# Refining a minibinder against a PqqD family protein

The target was a PqqD family protein from Lachnospiraceae, possibly a single domain of it, and the binder was a 68-residue minibinder. All structures and binding outcomes below were computed by a model rather than measured.

Target sequence: METCRRVKIAVRRHVMYKRRERPYQKIKNDTRTLVLAGDQKSIIILNETAFVIWETCDGLNLRELVKKILELYKLPEEEYQATIENDCQNILTYLAENGLIKEYH

Starting design: EEEEEEEEEEEEELTASSSRITAAKLKKIAATAAKLAKENDKGNGKFIYVDENGNEIIIIFIFGLWLR

Co-folded model of the target and the binder:
Amino acid sequence: METCRRVKIAVRRHVMYKRRERPYQKIKNDTRTLVLAGDQKSIIILNETAFVIWETCDGLNLRELVKKILELYKLPEEEYQATIENDCQNILTYLAENGLIKEYH
Amino acid sequence: EEEEEEEEEEEEELTASSSRITAAKLKKIAATAAKLAKENDKGNGKFIYVDENGNEIIIIFIFGLWLR
């Protein structure tokens, strides 16, 4: 018999993100941006969506970030919340792996 | 007596393979990286760009997917 709930979701709500300042260069006549990775051995190419997450996530947890993005793009929460949340989770993981953000509590 | 001698350990890497990329180098390769990204319409991924000096530079695509 089990009564285990998805406690992992609650724990993620308390994870905060700290944006790391990195040299970057917007690509001329393009929506993409080059960013120097934290190890200075890789160049990260972000599309507009990933760049917005990187610029916006500082000092926020996942729920706050998703809310801010919904407001920024004027999207109905009922229709887009789950999609944006999933995309944010994936992108934040990639950003952290490459030294563009840090996780903290 | 004033005698000063310092021995300096040297580790020489014959190919100082671009272990660090500067902001200036980032700007220098931006046009080339843009061209490669435009020709590669794959999503997230990783590939290696070799610059004019033979240095290997890792390029990583991080693309979000909403509203595209």

The binder's second strand lay alongside a target strand, with Ile58, Ile60 and Ile62 making backbone hydrogen bonds to target Ile43, Ile45 and Asn47. Its helix covered target Pro23, Leu34 and Ile43, among others, and the preceding loop placed Ile21 against target Leu36 and Gln40. The binder's tail reached the target's helices, where Trp66 met target Ile53, Tyr73 and Ile84.

Each step was compared with the incumbent, the best design up to that point. Replaced residues always belong to the binder.

## Step 1: Trp66 to Phe, Leu67 to Asn

Relative to the incumbent, Trp66 to Phe with Leu67 to Asn did not appreciably alter the predicted association. Trp66 had contacted a broad patch on the target's helices, whereas Phe retained only target Ile84. Asn67 gave up packing on target Tyr73. These losses cost surprisingly little, and the starting design remained the incumbent.

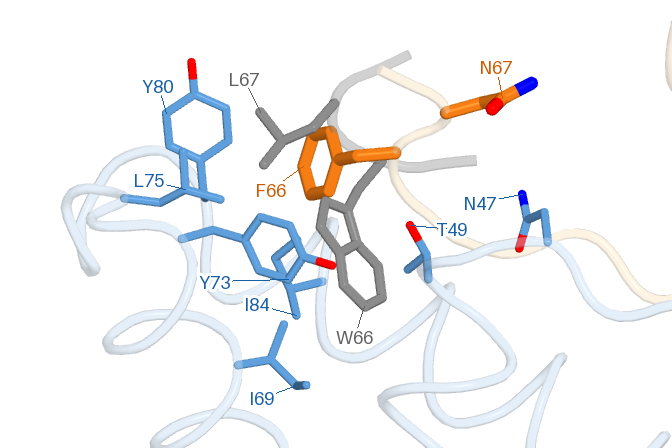
Trp66 to Phe and Leu67 to Asn near target Thr49, Tyr73 and Ile84, with old side chains gray, new ones orange and target residues blue. Dashes in these pictures mark polar contacts in a single prediction; the text counts only contacts that most of the models share.

## Step 2: Ala23 to Glu, Phe61 to Met

When Ala23 to Glu and Phe61 to Met were introduced, predicted binding improved. Glu23 rested on target Pro23 as Ala had, while the flexible Met61 only grazed target Ile45, against which Phe had packed. The contacts did not explain the gain, and neither replacement could be credited alone. Both were carried forward.

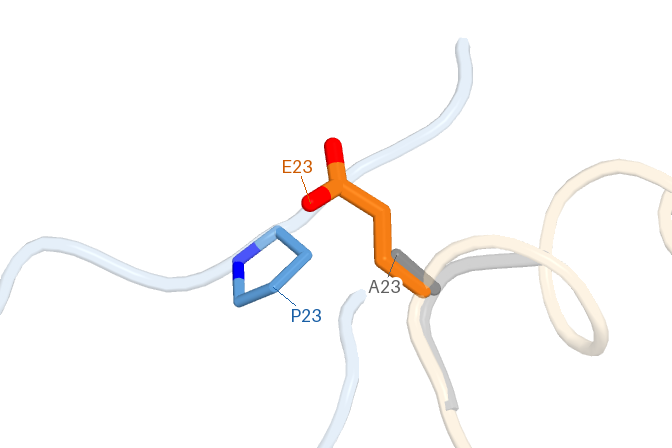
Ala23 to Glu beside target Pro23.

## Step 3: Phe63 to Leu, Leu67 to Phe

I'd call Phe63 to Leu with Leu67 to Phe neutral for predicted binding. In the tail, Phe63 had spanned target Arg32, Ile45, Leu46 and Asn47, but the smaller Leu reached only Asn47. Phe67 kept its predecessor's contacts with target Glu48, Thr49 and Tyr73. The incumbent stayed.

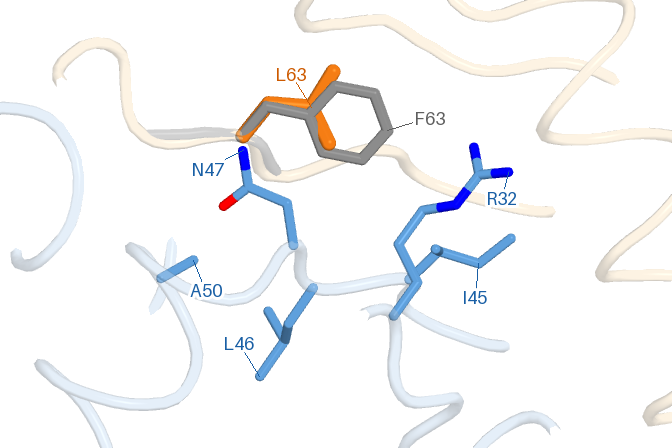
Phe63 to Leu near target Arg32, Ile45, Leu46 and Asn47.

## Step 4: Ile57 to Leu, Gly64 to Pro

Ile57 to Leu with Gly64 to Pro greatly weakened the predicted association. On the strand, Leu57 lost the packing against target Ile43. Pro64 touched target Thr49, Asp87 and Ile91, but lacked glycine's backbone hydrogen bonds to target Asn47 and Thr49. Proline has no amide hydrogen and restricts the backbone, so either change could have done the damage. Both were discarded.

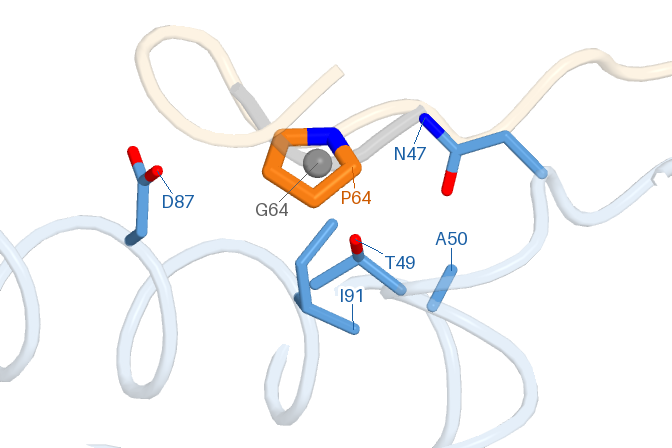
Gly64 to Pro among target Asn47, Thr49, Asp87 and Ile91.

## Step 5: Ile21 to Tyr, Ala34 to Thr

With Ile21 to Tyr and Ala34 to Thr in place, modelled binding fell sharply. Ile21 had nestled against target Leu36 and the stretch from Gln40 to Ile43. Tyr kept only Leu36 and Ile43 and lost the backbone hydrogen bond to Gln40, perhaps because its ring was too bulky. On the helix, Thr34 traded packing on target Ile27 for a hydrogen bond to target Arg32. The pair was dropped.

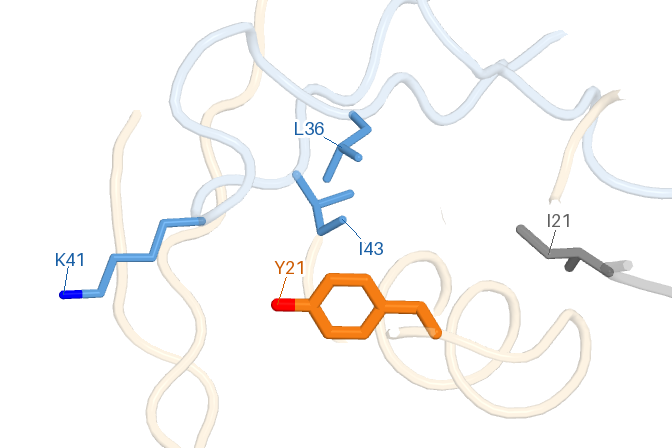
Ile21 to Tyr near target Leu36, Lys41 and Ile43, with the old binder laid onto the new pose.

## Step 6: Ile58 to Gln, Ile62 to Met

I'd call Ile58 to Gln with Ile62 to Met a loser for predicted binding. Gln58 preserved the backbone bond to target Ile43. Met62 still reached target Leu46, Ile91 and Tyr94, but lost target Ile44 and the backbone bonds to target Ile45 and Asn47. Neighboring Phe63 also shed contacts. Beta-branched isoleucine favors strands and may have held this end in place better. Neither replacement was kept.

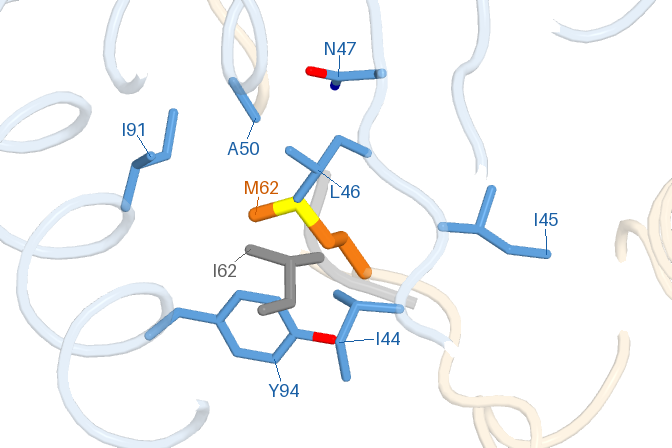
Ile62 to Met among target Ile44, Leu46, Ile91 and Tyr94.

## Step 7: Ile58 to Met, Leu65 to Gly

Compared with the incumbent, Ile58 to Met with Leu65 to Gly left the predicted association about the same. Met58 added a contact with target Ser42, and the backbone bonds from position 58 to target Ile43 and from position 65 to target Asp87 survived. Such bonds need no particular side chain, which probably explained the tolerance. The incumbent stood.

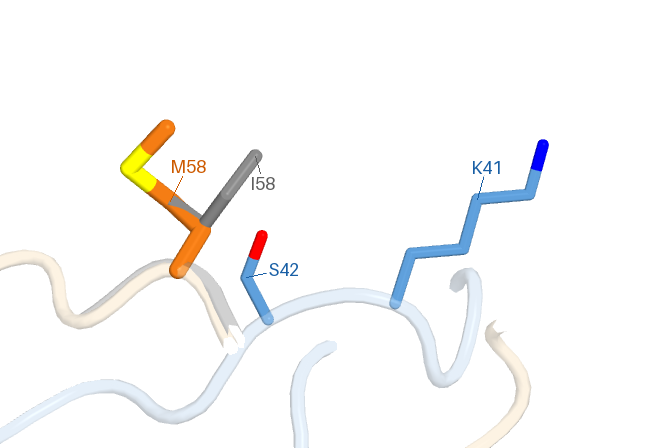
Ile58 to Met beside target Lys41 and Ser42.

## Step 8: Ala37 to Val

Once Ala37 to Val was introduced, predicted binding improved. From the helix, Ala had only brushed target Arg32 and Ile45, whereas Val packed against both, its two extra carbons apparently filling a gap. Further along the helix, Lys27 met target Gln25, Ala30 gained a backbone bond to target Lys28, and Ile29 moved from target Ile43 to Leu34. This single replacement produced the new incumbent.

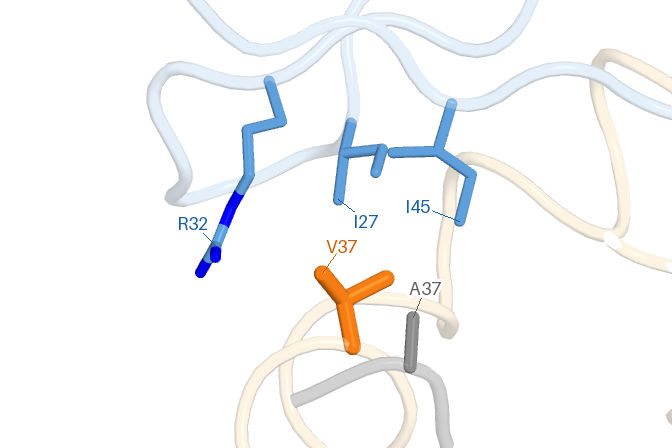
Ala37 to Val near target Ile27, Arg32 and Ile45.

## Step 9: Ile58 to Lys

I'd rate Ile58 to Lys neutral for modelled binding. Lys maintained the backbone bond to target Ile43 and added no contact. That even a charged side chain was tolerated suggested that this position served the interface through its backbone. The incumbent was retained.

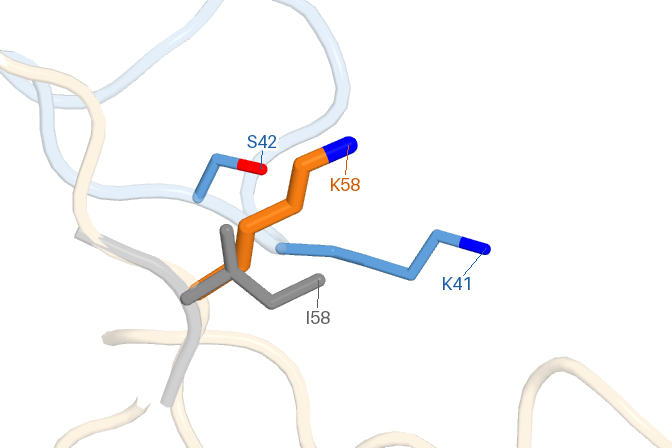
Ile58 to Lys beside target Lys41 and Ser42.

## Step 10: Trp66 to Phe, Leu67 to Pro

Trp66 to Phe with Leu67 to Pro made little difference to the predicted association. This time Phe66 covered the same helical patch as Trp, including target Ile53, Ile69 and Tyr73, although it lost the backbone bond to target Asp87. Pro67 only skimmed target Tyr73 and Leu75. The tail's end again seemed permissive, and neither change was adopted.

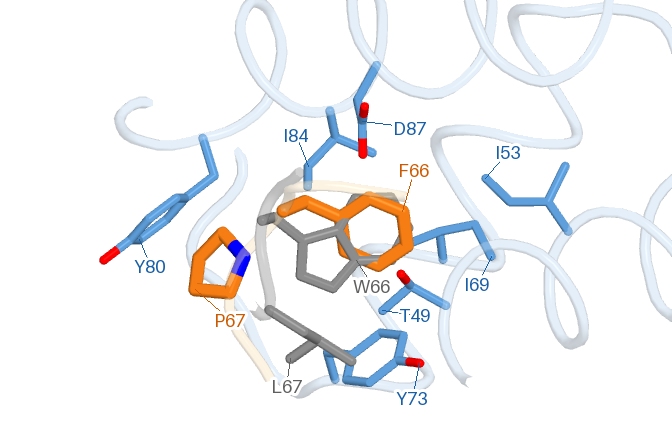
Trp66 to Phe and Leu67 to Pro near target Ile53, Ile69, Tyr73 and Asp87.

## Step 11: Phe63 to Met

When Phe63 to Met was introduced, predicted binding weakened. Met lost the ring's packing on target Arg32, Ile45 and Leu46 and scarcely reached Asn47. Leu had lost the same three in step 3 without a net penalty, albeit with a second replacement. The difference may have lain next door, where Gly64 and Leu65 now lost backbone bonds to target Asn47 and Asp87. Phe63 stayed.

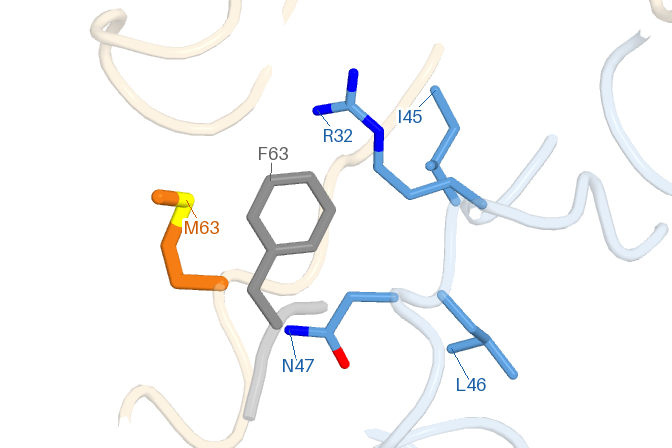
Phe63 to Met near target Arg32, Ile45, Leu46 and Asn47.

## Step 12: Ile29 to Arg, Leu65 to Ala

I'd call Ile29 to Arg with Leu65 to Ala a heavy loser for predicted binding. Arg29 left target Leu34 for Ile43, and Ala30 lost its hold on target Gln25 and Lys28. Ala65 stopped packing on target Asp87 but kept the backbone bond. Since Gly had been tolerated at 65, the likelier cause was a charged group on the helix's hydrophobic face. Both were rejected.

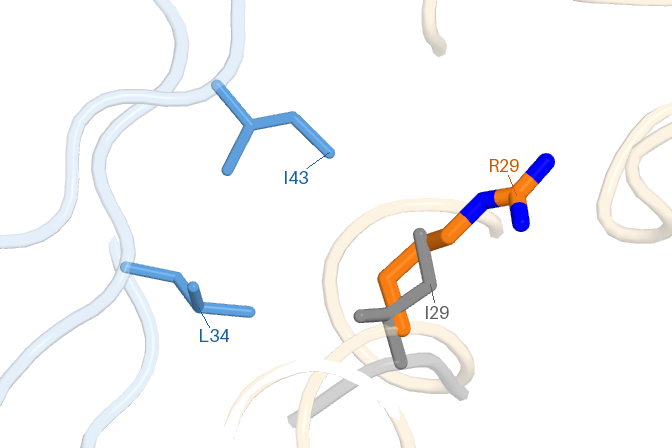
Ile29 to Arg beside target Leu34 and Ile43.

## Step 13: Met61 to Ile

Relative to the incumbent, Met61 to Ile weakened the predicted association. Both side chains packed on target Ile45, so the contacts offered no explanation. Methionine's unbranched shape may simply have fitted this strand position better, and it was retained.

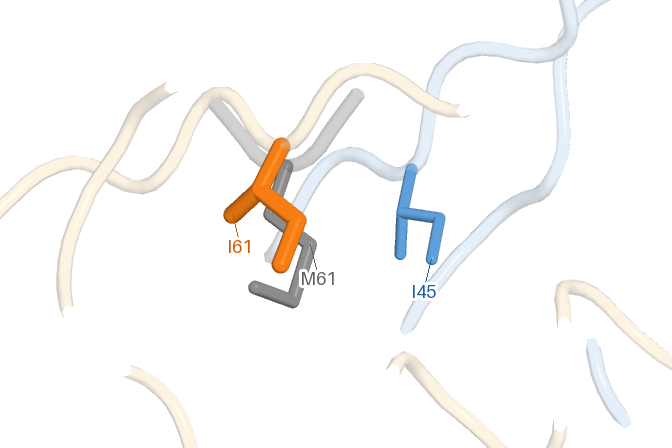
Met61 to Ile against target Ile45.

## Step 14: Arg20 to Leu, Leu65 to Asn

With Arg20 to Leu and Leu65 to Asn, expected binding stayed about the same. In the loop before the helix, Leu20 kept the contact with target Gln40 and added Lys41, suggesting that arginine's charge was dispensable. Asn65 lost packing on target Asp87 but kept the backbone bond. The incumbent was unchanged.

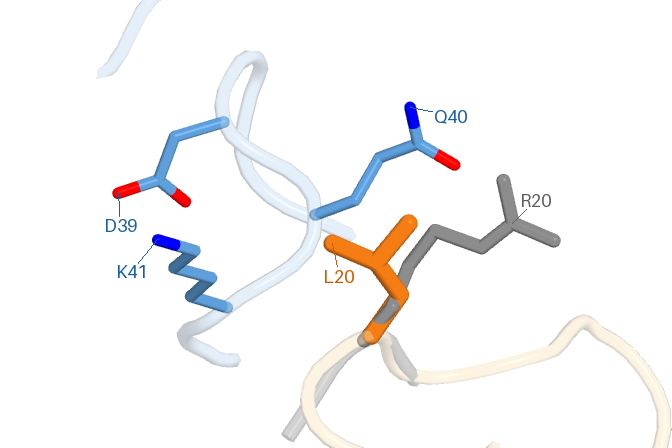
Arg20 to Leu near target Asp39, Gln40 and Lys41.

## Step 15: Arg20 to Glu, Leu26 to Tyr

I'd judge Arg20 to Glu with Leu26 to Tyr a big loser for modelled binding. Glu20 hardly reached target Gln40. On the helix, Tyr26 hydrogen-bonded to the backbone of target Tyr24, Gln25 and Leu34 but lost target Ile43, and the helix contacts gained in step 8 at positions 27, 29 and 30 disappeared. The new bonds may not have repaid the burial of a hydroxyl, though Glu20 could have shared the blame. Neither was kept.

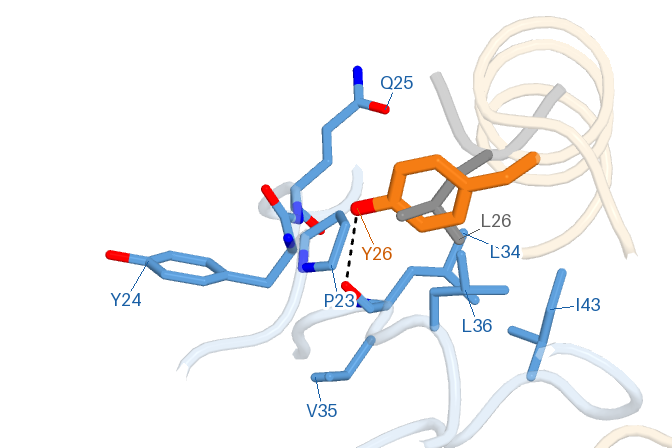
Leu26 to Tyr among target Tyr24, Gln25, Leu34 and Ile43.

## Step 16: Leu14 to Ala, Gly64 to Ala

Leu14 to Ala with Gly64 to Ala left the predicted association essentially unaltered. Loop position 14 made no lasting target contact in either form. Ala64 touched target Thr49, Ala50 and Ile91 and, unlike Pro, preserved the backbone bond to target Asn47. A methyl group apparently fitted without adding much, so the incumbent stayed.

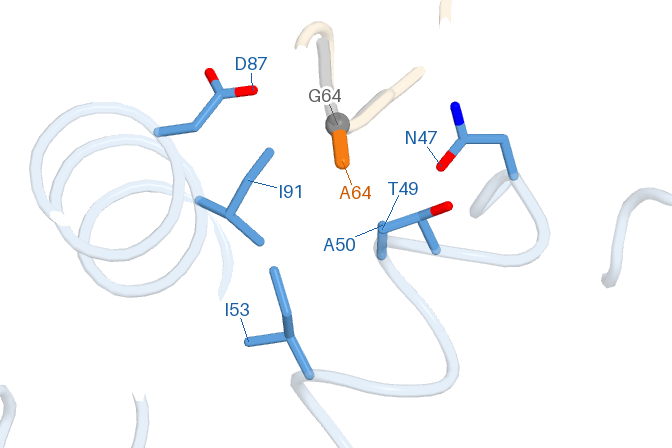
Gly64 to Ala among target Asn47, Thr49, Ala50 and Ile91.

## Step 17: Ile59 to Met, Leu67 to Asn

When Ile59 to Met and Leu67 to Asn were introduced, predicted binding improved. On the strand, Met59 packed on target Ile43 and Ile45 as Ile had. Asn67 released target Thr49 and Tyr73, while Leu65 gained packing on target Thr49 and Ile53 and a backbone bond to Thr49. A few contacts elsewhere were lost. Either a better strand fit or the rearranged tail could have helped, and both replacements were carried forward.

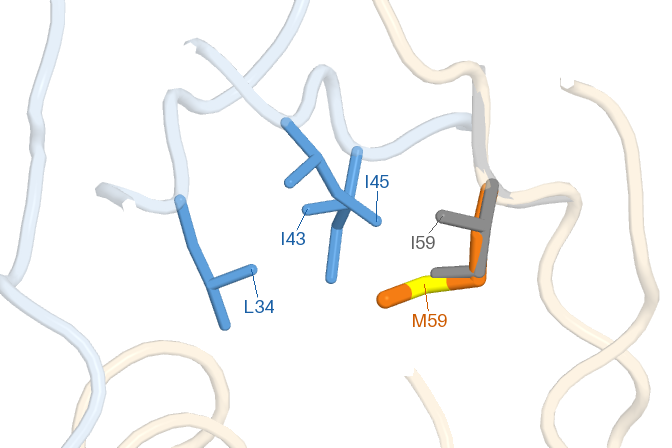
Ile59 to Met near target Leu34, Ile43 and Ile45.

## Step 18: Leu26 to Phe, Trp66 to Phe

I'd call Leu26 to Phe with Trp66 to Phe neutral for predicted binding. Phe26 kept target Ile43 and exchanged target Gln25 for Val35 and Leu36, while Lys27, Ile29 and Ala30 lost their step 8 contacts. Phe66 moved from target Tyr73 and Leu75 to Tyr80 and Thr83 and formed a backbone bond to target Asp87. Gains and losses may have cancelled, and the incumbent stood.

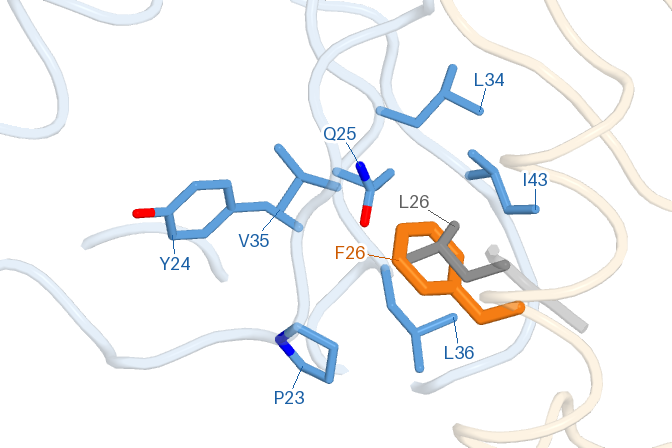
Leu26 to Phe among target Pro23, Leu34, Val35, Leu36 and Ile43.

## Step 19: Arg20 to Gly, Leu26 to Phe

Against the incumbent, Arg20 to Gly with Leu26 to Phe weakened the predicted association. Phe26 made the same contacts as in step 18, while Gly20 all but lost target Gln40. This pointed toward the missing side chain or added flexibility at position 20, although Phe66 might have masked a cost of Phe26 earlier. The pair was set aside.

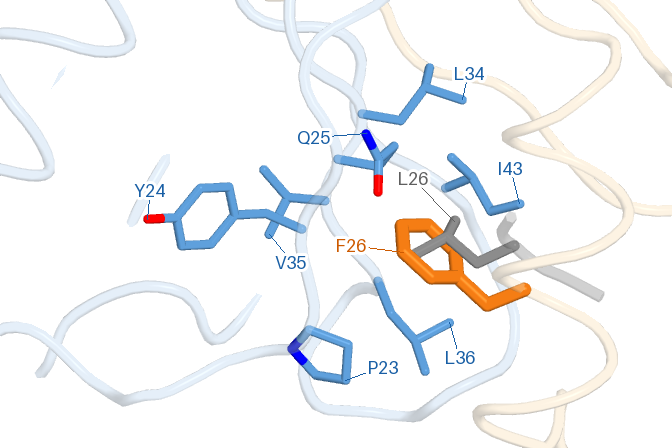
Leu26 to Phe near target Tyr24, Gln25, Leu34 and Ile43.

## The resulting design

The best design came from step 17 and carried Ala23 to Glu, Ala37 to Val, Ile59 to Met, Phe61 to Met and Leu67 to Asn. It was predicted to bind far better than the start, with a confidently modelled interface.

Final design: EEEEEEEEEEEEELTASSSRITEAKLKKIAATAAKLVKENDKGNGKFIYVDENGNEIIMIMIFGLWNR

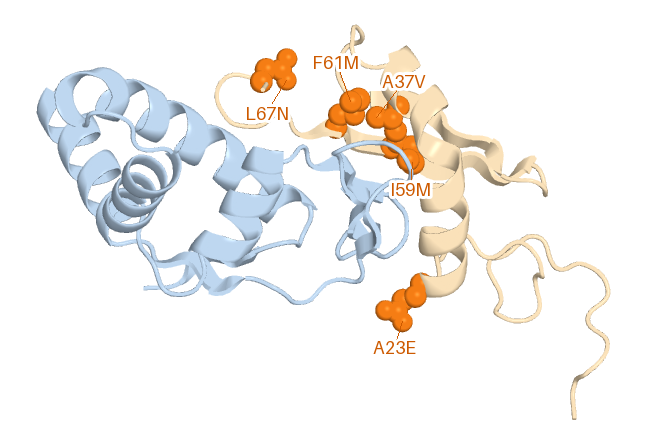
The whole final complex, with the target pale blue, the binder pale orange and side chains differing from the start as orange spheres.

## What this target wants

The predictions favored a strand paired with target Ile43 and Ile45 through the backbone of binder positions 58, 60 and 62. The side chain at 58 could vary, but the best designs kept Ile at 57 and 62 and had Met at 59 and 61.

Around that strand, they favored moderately sized hydrophobic side chains: Ile21 against target Leu36, Leu26 and Ile29 against target Leu34, and Val37 against target Arg32 and Ile45. Val37 was the only gain isolated to one replacement. Position 20 fared best with Arg or Leu touching target Gln40. In the tail, Gly or Ala at 64 preserved the bond to target Asn47, while positions 65 to 67 tolerated considerable change.

The clearest replacements to avoid were Ile at 61 and Met at 63, each of which weakened predicted binding alone. Tyr at 21 or 26, Arg at 29, Met at 62, Pro at 64, Leu at 57, and Gly or Glu at 20 were also suspect, though each was tested only as part of a pair.